# Designing a minibinder against HypC/HupF

The starting design is an 89-residue helical minibinder that rests its first and fourth helices on the target, a putative bacterial hydrogenase assembly chaperone, HypC/HupF. All structures and outcomes here are computed, and none has been tested experimentally.

Target: MCVGLPAKVVRIQDGMALVDASGARREVSAELLSDIDTGDYVMVHAGVAIAKITEDNEDEEVPE

Starting design: SPHHYSPMALKVMKILALKLRRRILKKYPKDKVIRRRFNRLIRAIKKRESKAVIRREFRRLAKVLKKPVKKDRKALLMALVLASAVFNQ

On binder helix 1, Met8, Val12, Ile15 and Leu16 cover a largely hydrophobic patch around target Val3, Met43 and Ile50. Helix 4 lies over target Leu32 and Val48, forms a salt bridge with Glu31 and hydrogen-bonds to His45. Helix 2 reaches the target's tail near Val62.

## 1. Arg22Met/Ser84Asp/Ala85Met

This mutant underperforms the starting design in silico. Binder Ser84 and the backbone of Ala85 originally hydrogen-bond to target His45, while Arg22 has no stable contact. The mutant cannot be placed reliably on the target, so crowding by the larger Met85 is only a possibility.

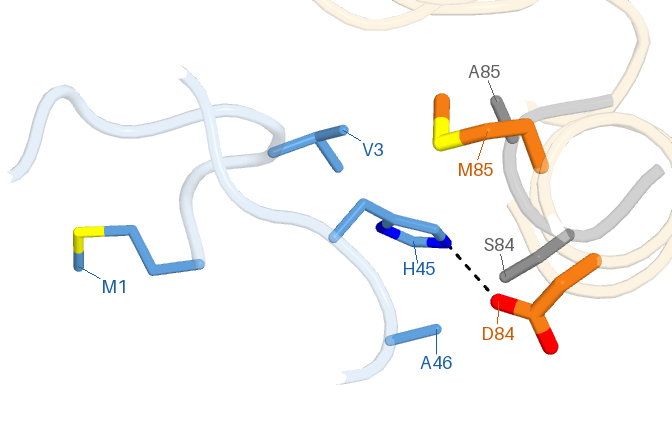
Ala85Met and Ser84Asp, with old side chains in gray, new ones in orange, and target Met1, Val3, His45 and Ala46 in blue. These views use one predicted model apiece and draw its polar contacts as dashes; the text counts only contacts that most of the models share.

## 2. Met8Leu/Asn39Met

Computed binding is about the same, and the starting design stays. Leucine covers target Val3 and Gly4 as methionine does. Binder position 39 gives up its contacts with target Val62 and Pro63, which suggests that they contribute little.

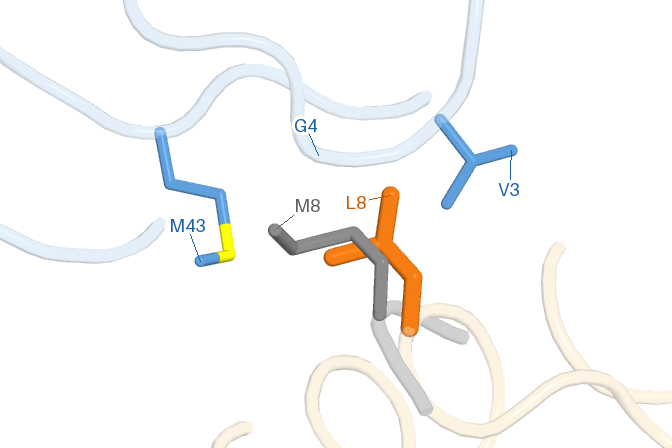
Met8Leu beside target Val3, Gly4 and Met43.

## 3. Met8Gln/Val81Thr

Computed binding goes up, and both substitutions are carried forward. Binder Gln8 trades methionine's packing for a hydrogen bond to the backbone of target Gly4. Binder Thr81 keeps valine's shape and its contacts with target His45 and Val48, adding a hydroxyl that may suit the polar histidine. Either change could be responsible.

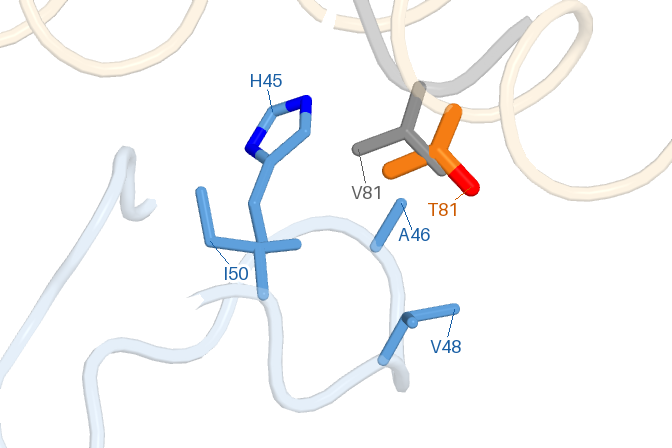
Val81Thr among target His45, Ala46, Val48 and Ile50.

## 4. Leu80Lys/Ser84Asp/Gln89Asn

The mutant outperforms the best design so far in silico and replaces it. Binder Asp84 retains the hydrogen bond to target His45, for which a carboxylate is a plausible partner, and also meets Ala46. Binder Asn89 and Gln8 settle against target Val3, and Ile15 reaches target Ile50. Position 80 stays off the interface. Since mutant 1 also contains Asp84, its setback probably reflects the other substitutions or the different background.

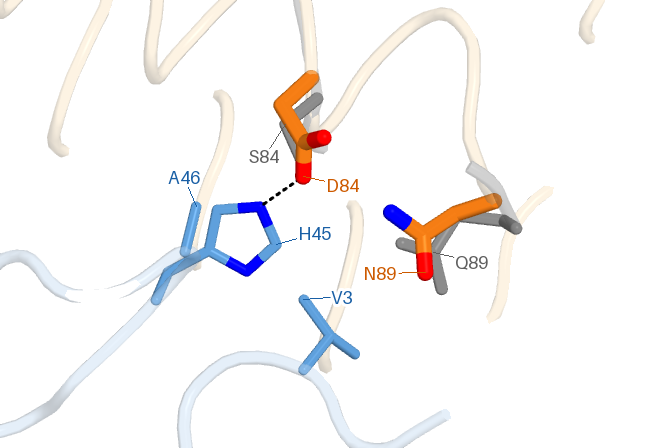
Ser84Asp and Gln89Asn with target Val3, His45 and Ala46.

## 5. Lys47Arg/Glu57Arg

This pair leaves computed binding essentially unchanged and is not kept. The positions, on binder helices 2 and 3, have no lasting target contact before or after, which may be why even a charge reversal is tolerated.

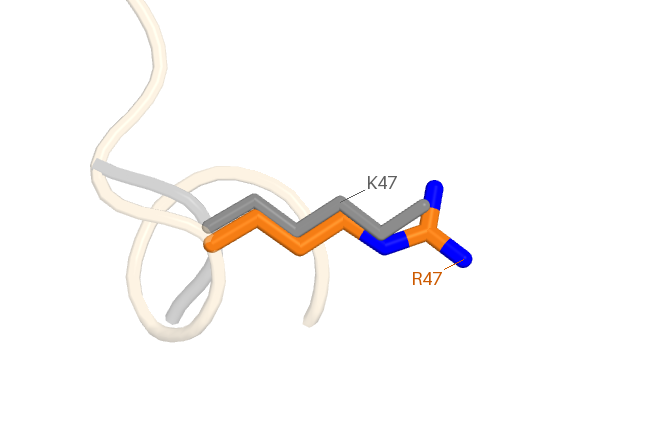
Lys47Arg, with no target residue near enough to show.

## 6. Leu16Pro/Arg73Leu/Leu77Gln

Computed binding goes down sharply. Beforehand, binder Leu16 rests on target Ile50, Arg73 pairs with target Glu31, and Leu77 covers target Glu31, Leu32 and Val48. No dependable placement emerges afterward. A helix-breaking proline, a lost charge and a polar group on a hydrophobic patch could each contribute.

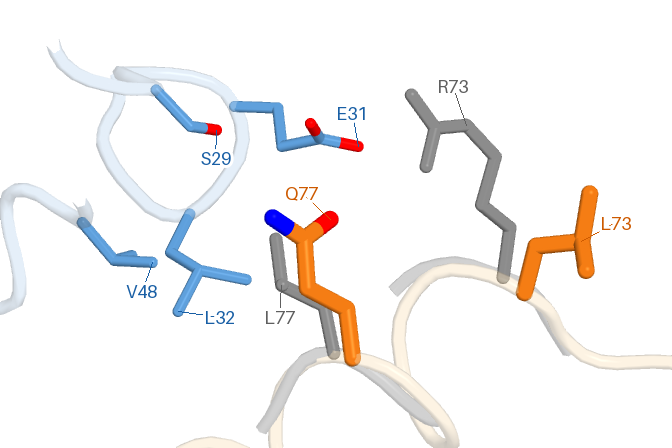
Leu77Gln and Arg73Leu overlaid on the earlier design's pose, with target Ser29, Glu31, Leu32 and Val48.

## 7. Ile15Lys/Lys19Ile/Leu77Ile

In silico, this mutant underperforms by a wide margin. Binder Ile15 spans target Met43, Ile50 and Ala51, whereas lysine keeps only Ala51. Binder Val12 and Thr81 also lose target Ile50 and Val48, respectively. Ile77 retains leucine's partners and position 19 remains marginal, so the charge at 15 is the likeliest cause.

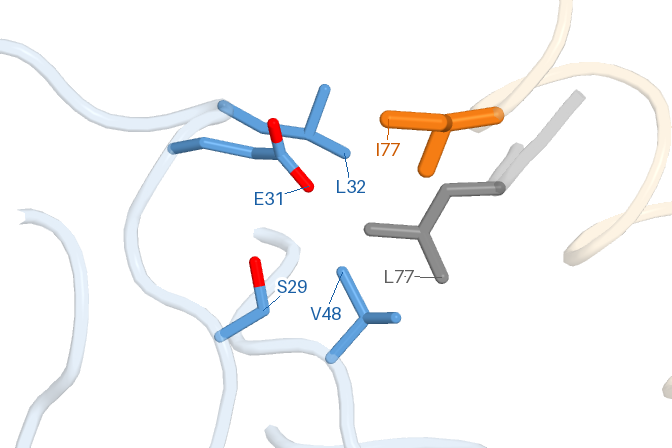
Leu77Ile beside target Ser29, Glu31, Leu32 and Val48.

## 8. Ser6Met/Lys46Val/Ala85Gly

Computed binding goes down. Without alanine's methyl group, binder position 85 only grazes target His45, and glycine may also loosen helix 4. Binder position 6 loses a faint contact with target Val3, and Gln8 loses its packing there. New contacts with the target's tail, including binder Val46 on target Val62, apparently do not compensate.

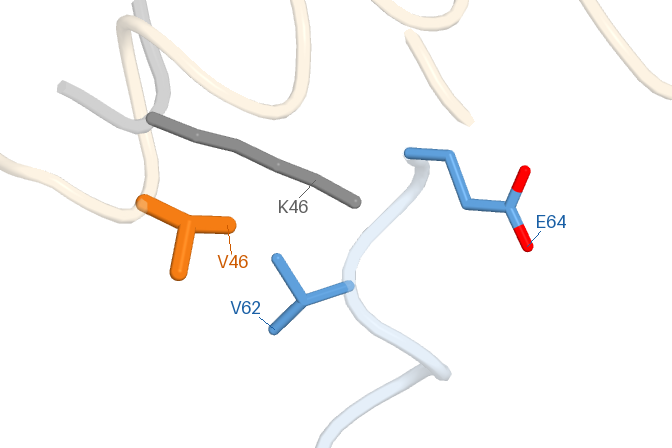
Lys46Val near target Val62 and Glu64.

## 9. Met13Gln/Arg40Lys/Ala79Phe

This combination outperforms the best design so far in silico, and all three substitutions are kept. None of these positions, on binder helices 1, 2 and 4, touches the target consistently before or after. The contacts do not explain the gain.

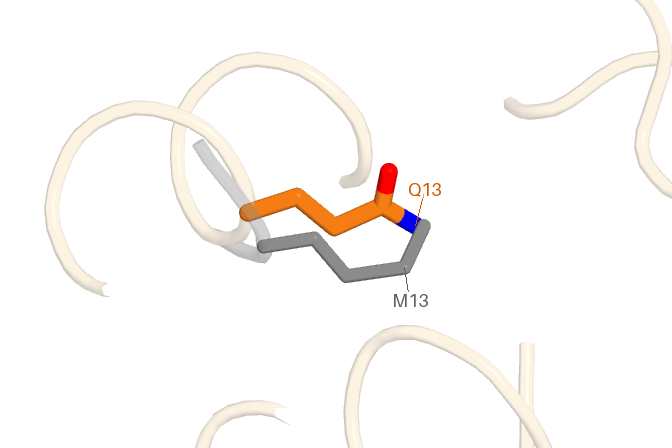
Met13Gln, with no target residue close enough to draw.

## 10. Leu16Val/Lys74Val/Asp84Thr

Computed binding falls steeply. Binder Leu16 normally meets target Ile50, Asp84 engages target His45 and Ala46, and Lys74 only brushes the target. The mutant's position is too uncertain to assign contacts. All three new residues are beta-branched, which could strain the helices, and the carboxylate beside His45 is gone.

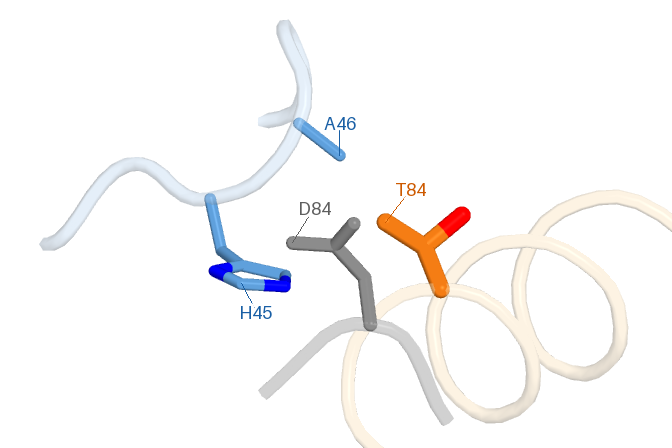
Asp84Thr with target His45 and Ala46.

## 11. Gln13Met/Arg21Lys/Asn89Gln

The mutant roughly matches the best design so far in silico and is not adopted. Binder positions 13 and 21 stay clear of the interface, and either amide at 89 lies against target Val3. Two substitutions restore starting residues, hinting that Gln13 and Asn89 are not essential to the earlier gains.

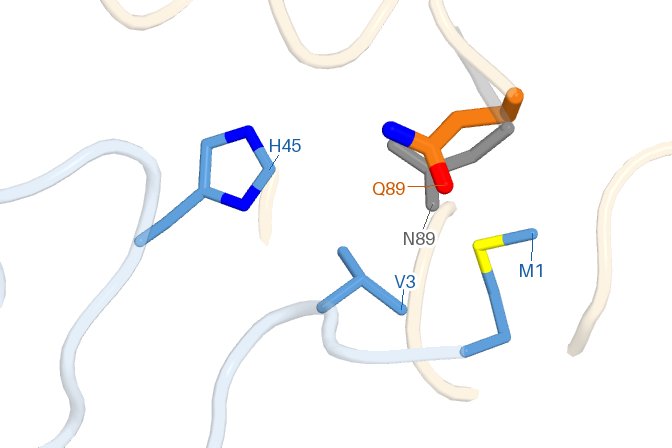
Asn89Gln near target Met1, Val3 and His45.

## 12. Ile15Val/Thr81Ile

Here computed binding goes down. The binder's shorter Val15 no longer reaches target Ala51. Binder Ile81 gains a backbone hydrogen bond to target His45 and contact with Ala46, and Lys74 engages target Glu31 and Leu32. However, binder Ala9, Val12 and Asp84 each lose a packing partner, suggesting that the helices sit differently.

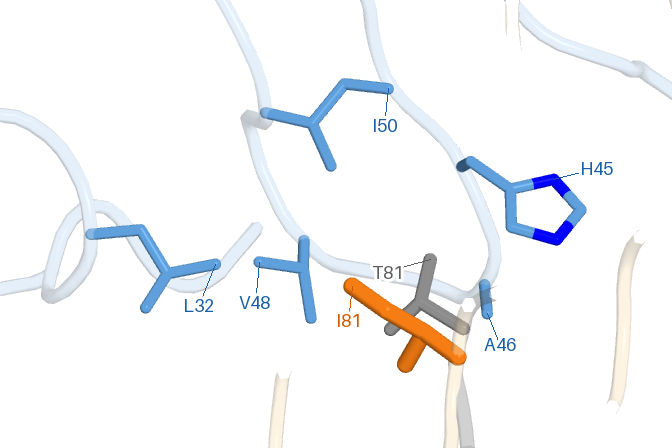
Thr81Ile among target Leu32, His45, Ala46, Val48 and Ile50.

## 13. Thr81Leu/Asn89Gln

This pair underperforms in silico. Leucine keeps threonine's contacts with target His45 and Val48, but binder Ala85 loses its backbone hydrogen bond to His45, while Ala9 and Asp84 lose packing. Gains elsewhere do not offset this. Because Asn89Gln appears harmless in mutant 11, the extra bulk at 81 is the more probable cause.

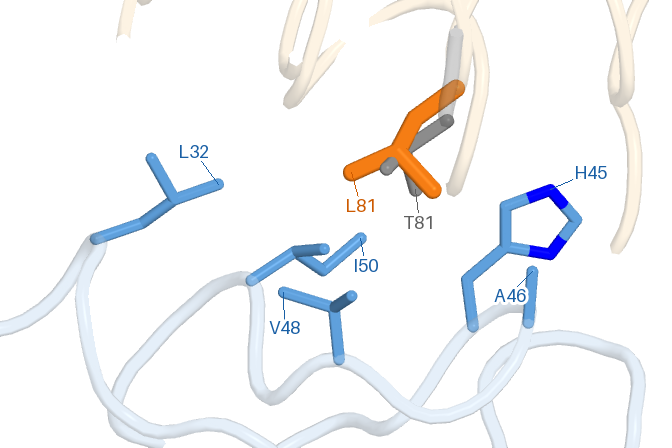
Thr81Leu with target Leu32, His45, Ala46, Val48 and Ile50.

## 14. Val12His/Lys14Arg/Ala85Val

A large drop in computed binding follows. Binder Val12 fits among target Val3, His45 and Ile50, whereas the larger, more polar histidine meets Met43 and Ile50. Binder Val85 still touches target His45 but lacks alanine's backbone hydrogen bond. Both sites may be short of room, and binder Arg14 reaching target Val62 does not rescue the mutant.

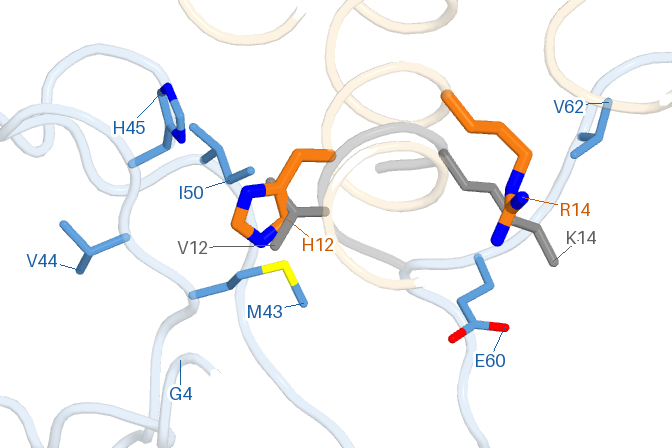
Val12His and Lys14Arg with target residues including Met43, His45, Ile50 and Val62.

## 15. Met78Ile/Thr81Leu/Asp84Ser

The mutant greatly underperforms in silico. Binder positions 78 and 81 keep their packing partners, but Ser84 scarcely reaches target His45, and binder contacts with target Val3 and Val48 thin out. Serine does hydrogen-bond to His45 in the starting design, so its failure here may depend on neighbors such as Leu81.

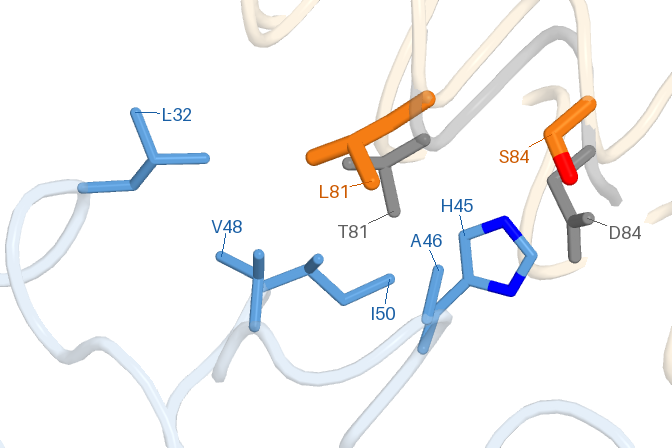
Thr81Leu and Asp84Ser beside target Leu32, His45, Ala46, Val48 and Ile50.

## 16. Arg22Thr/Lys74Gly/Asp84Ile

Computed binding goes far down. Binder Ile84 still meets target Ala46, but its side chain cannot hydrogen-bond to His45, and binder Asn89 leaves target Val3. A new backbone bond from binder Thr81 to His45 seems a poor replacement. Positions 22 and 74 have little contact to lose, although glycine could destabilize helix 4.

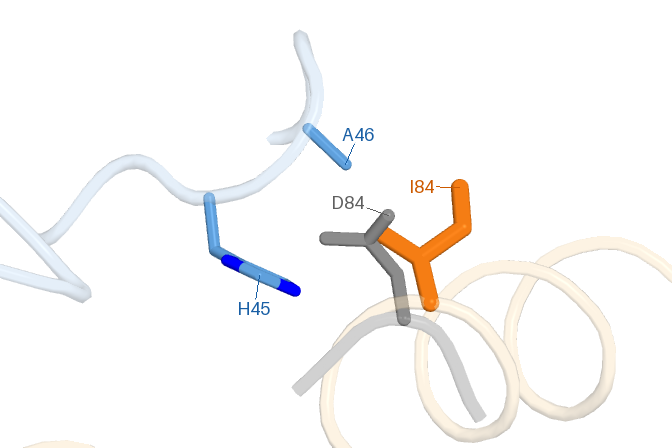
Asp84Ile next to target His45 and Ala46.

## 17. Leu16Pro/Ile42Thr/Lys46Ala

This mutant underperforms heavily in silico, with no trustworthy placement on the target. In the best design so far, binder Ile42 and Lys46 have no persistent contact, while Leu16 lies on target Ile50. As in mutant 6, proline plausibly disrupts both that contact and helix 1.

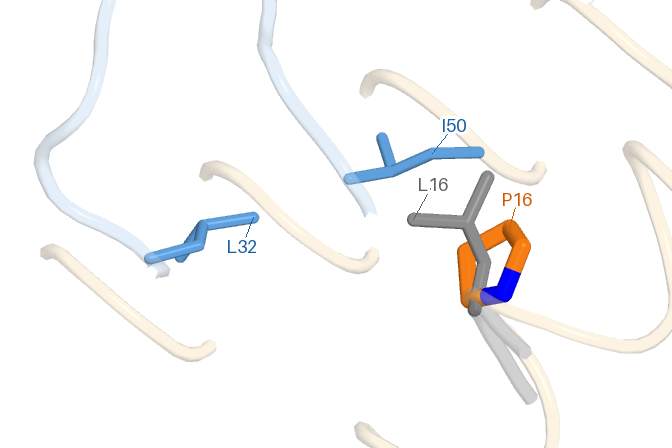
Leu16Pro with target Leu32 and Ile50.

## The final design and what the target wants

The best design overall is mutant 9, which far outperforms the start in silico and has a confidently predicted interface. It carries Met8Gln/Met13Gln/Arg40Lys/Ala79Phe/Leu80Lys/Val81Thr/Ser84Asp/Gln89Asn.

Final design: SPHHYSPQALKVQKILALKLRRRILKKYPKDKVIRRRFNKLIRAIKKRESKAVIRREFRRLAKVLKKPVKKDRKALLMFKTLADAVFNN

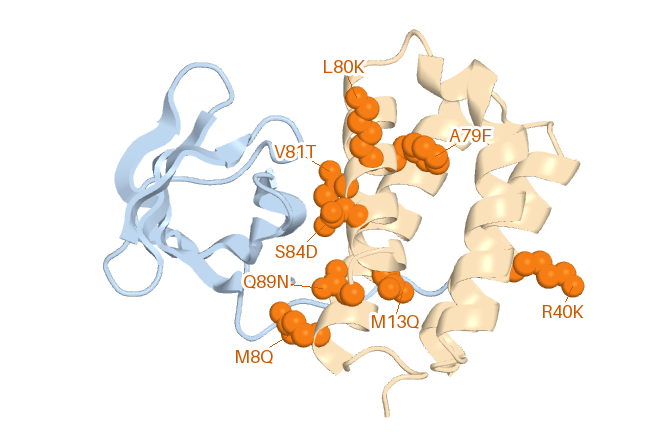
The final complex, with the target in pale blue, the binder in pale orange and side chains that differ from the start as orange spheres.

The predictions favor an intact helix 1 with aliphatic side chains at binder positions 12, 15 and 16, covering target Val3, Met43 and Ile50. At the edge of that patch, binder Gln8 supplies a hydrogen bond to the target backbone. On helix 4, they favor compact residues around target His45: threonine at 81, a hydrogen-bonding aspartate at 84 and alanine at 85. Binder Leu77 and Met78 provide hydrophobic cover for target Leu32, and Arg73 balances target Glu31.

Every mutant combines substitutions, so these individual preferences are inferences. Contacts with the target's tail show no clear benefit. The predictions argue against proline in helix 1, histidine at 12, a charge at 15, shorter side chains at 15 or 16, extra bulk at 81 or 85, glycine at 85, and losing the hydrogen bond between binder position 84 and target His45.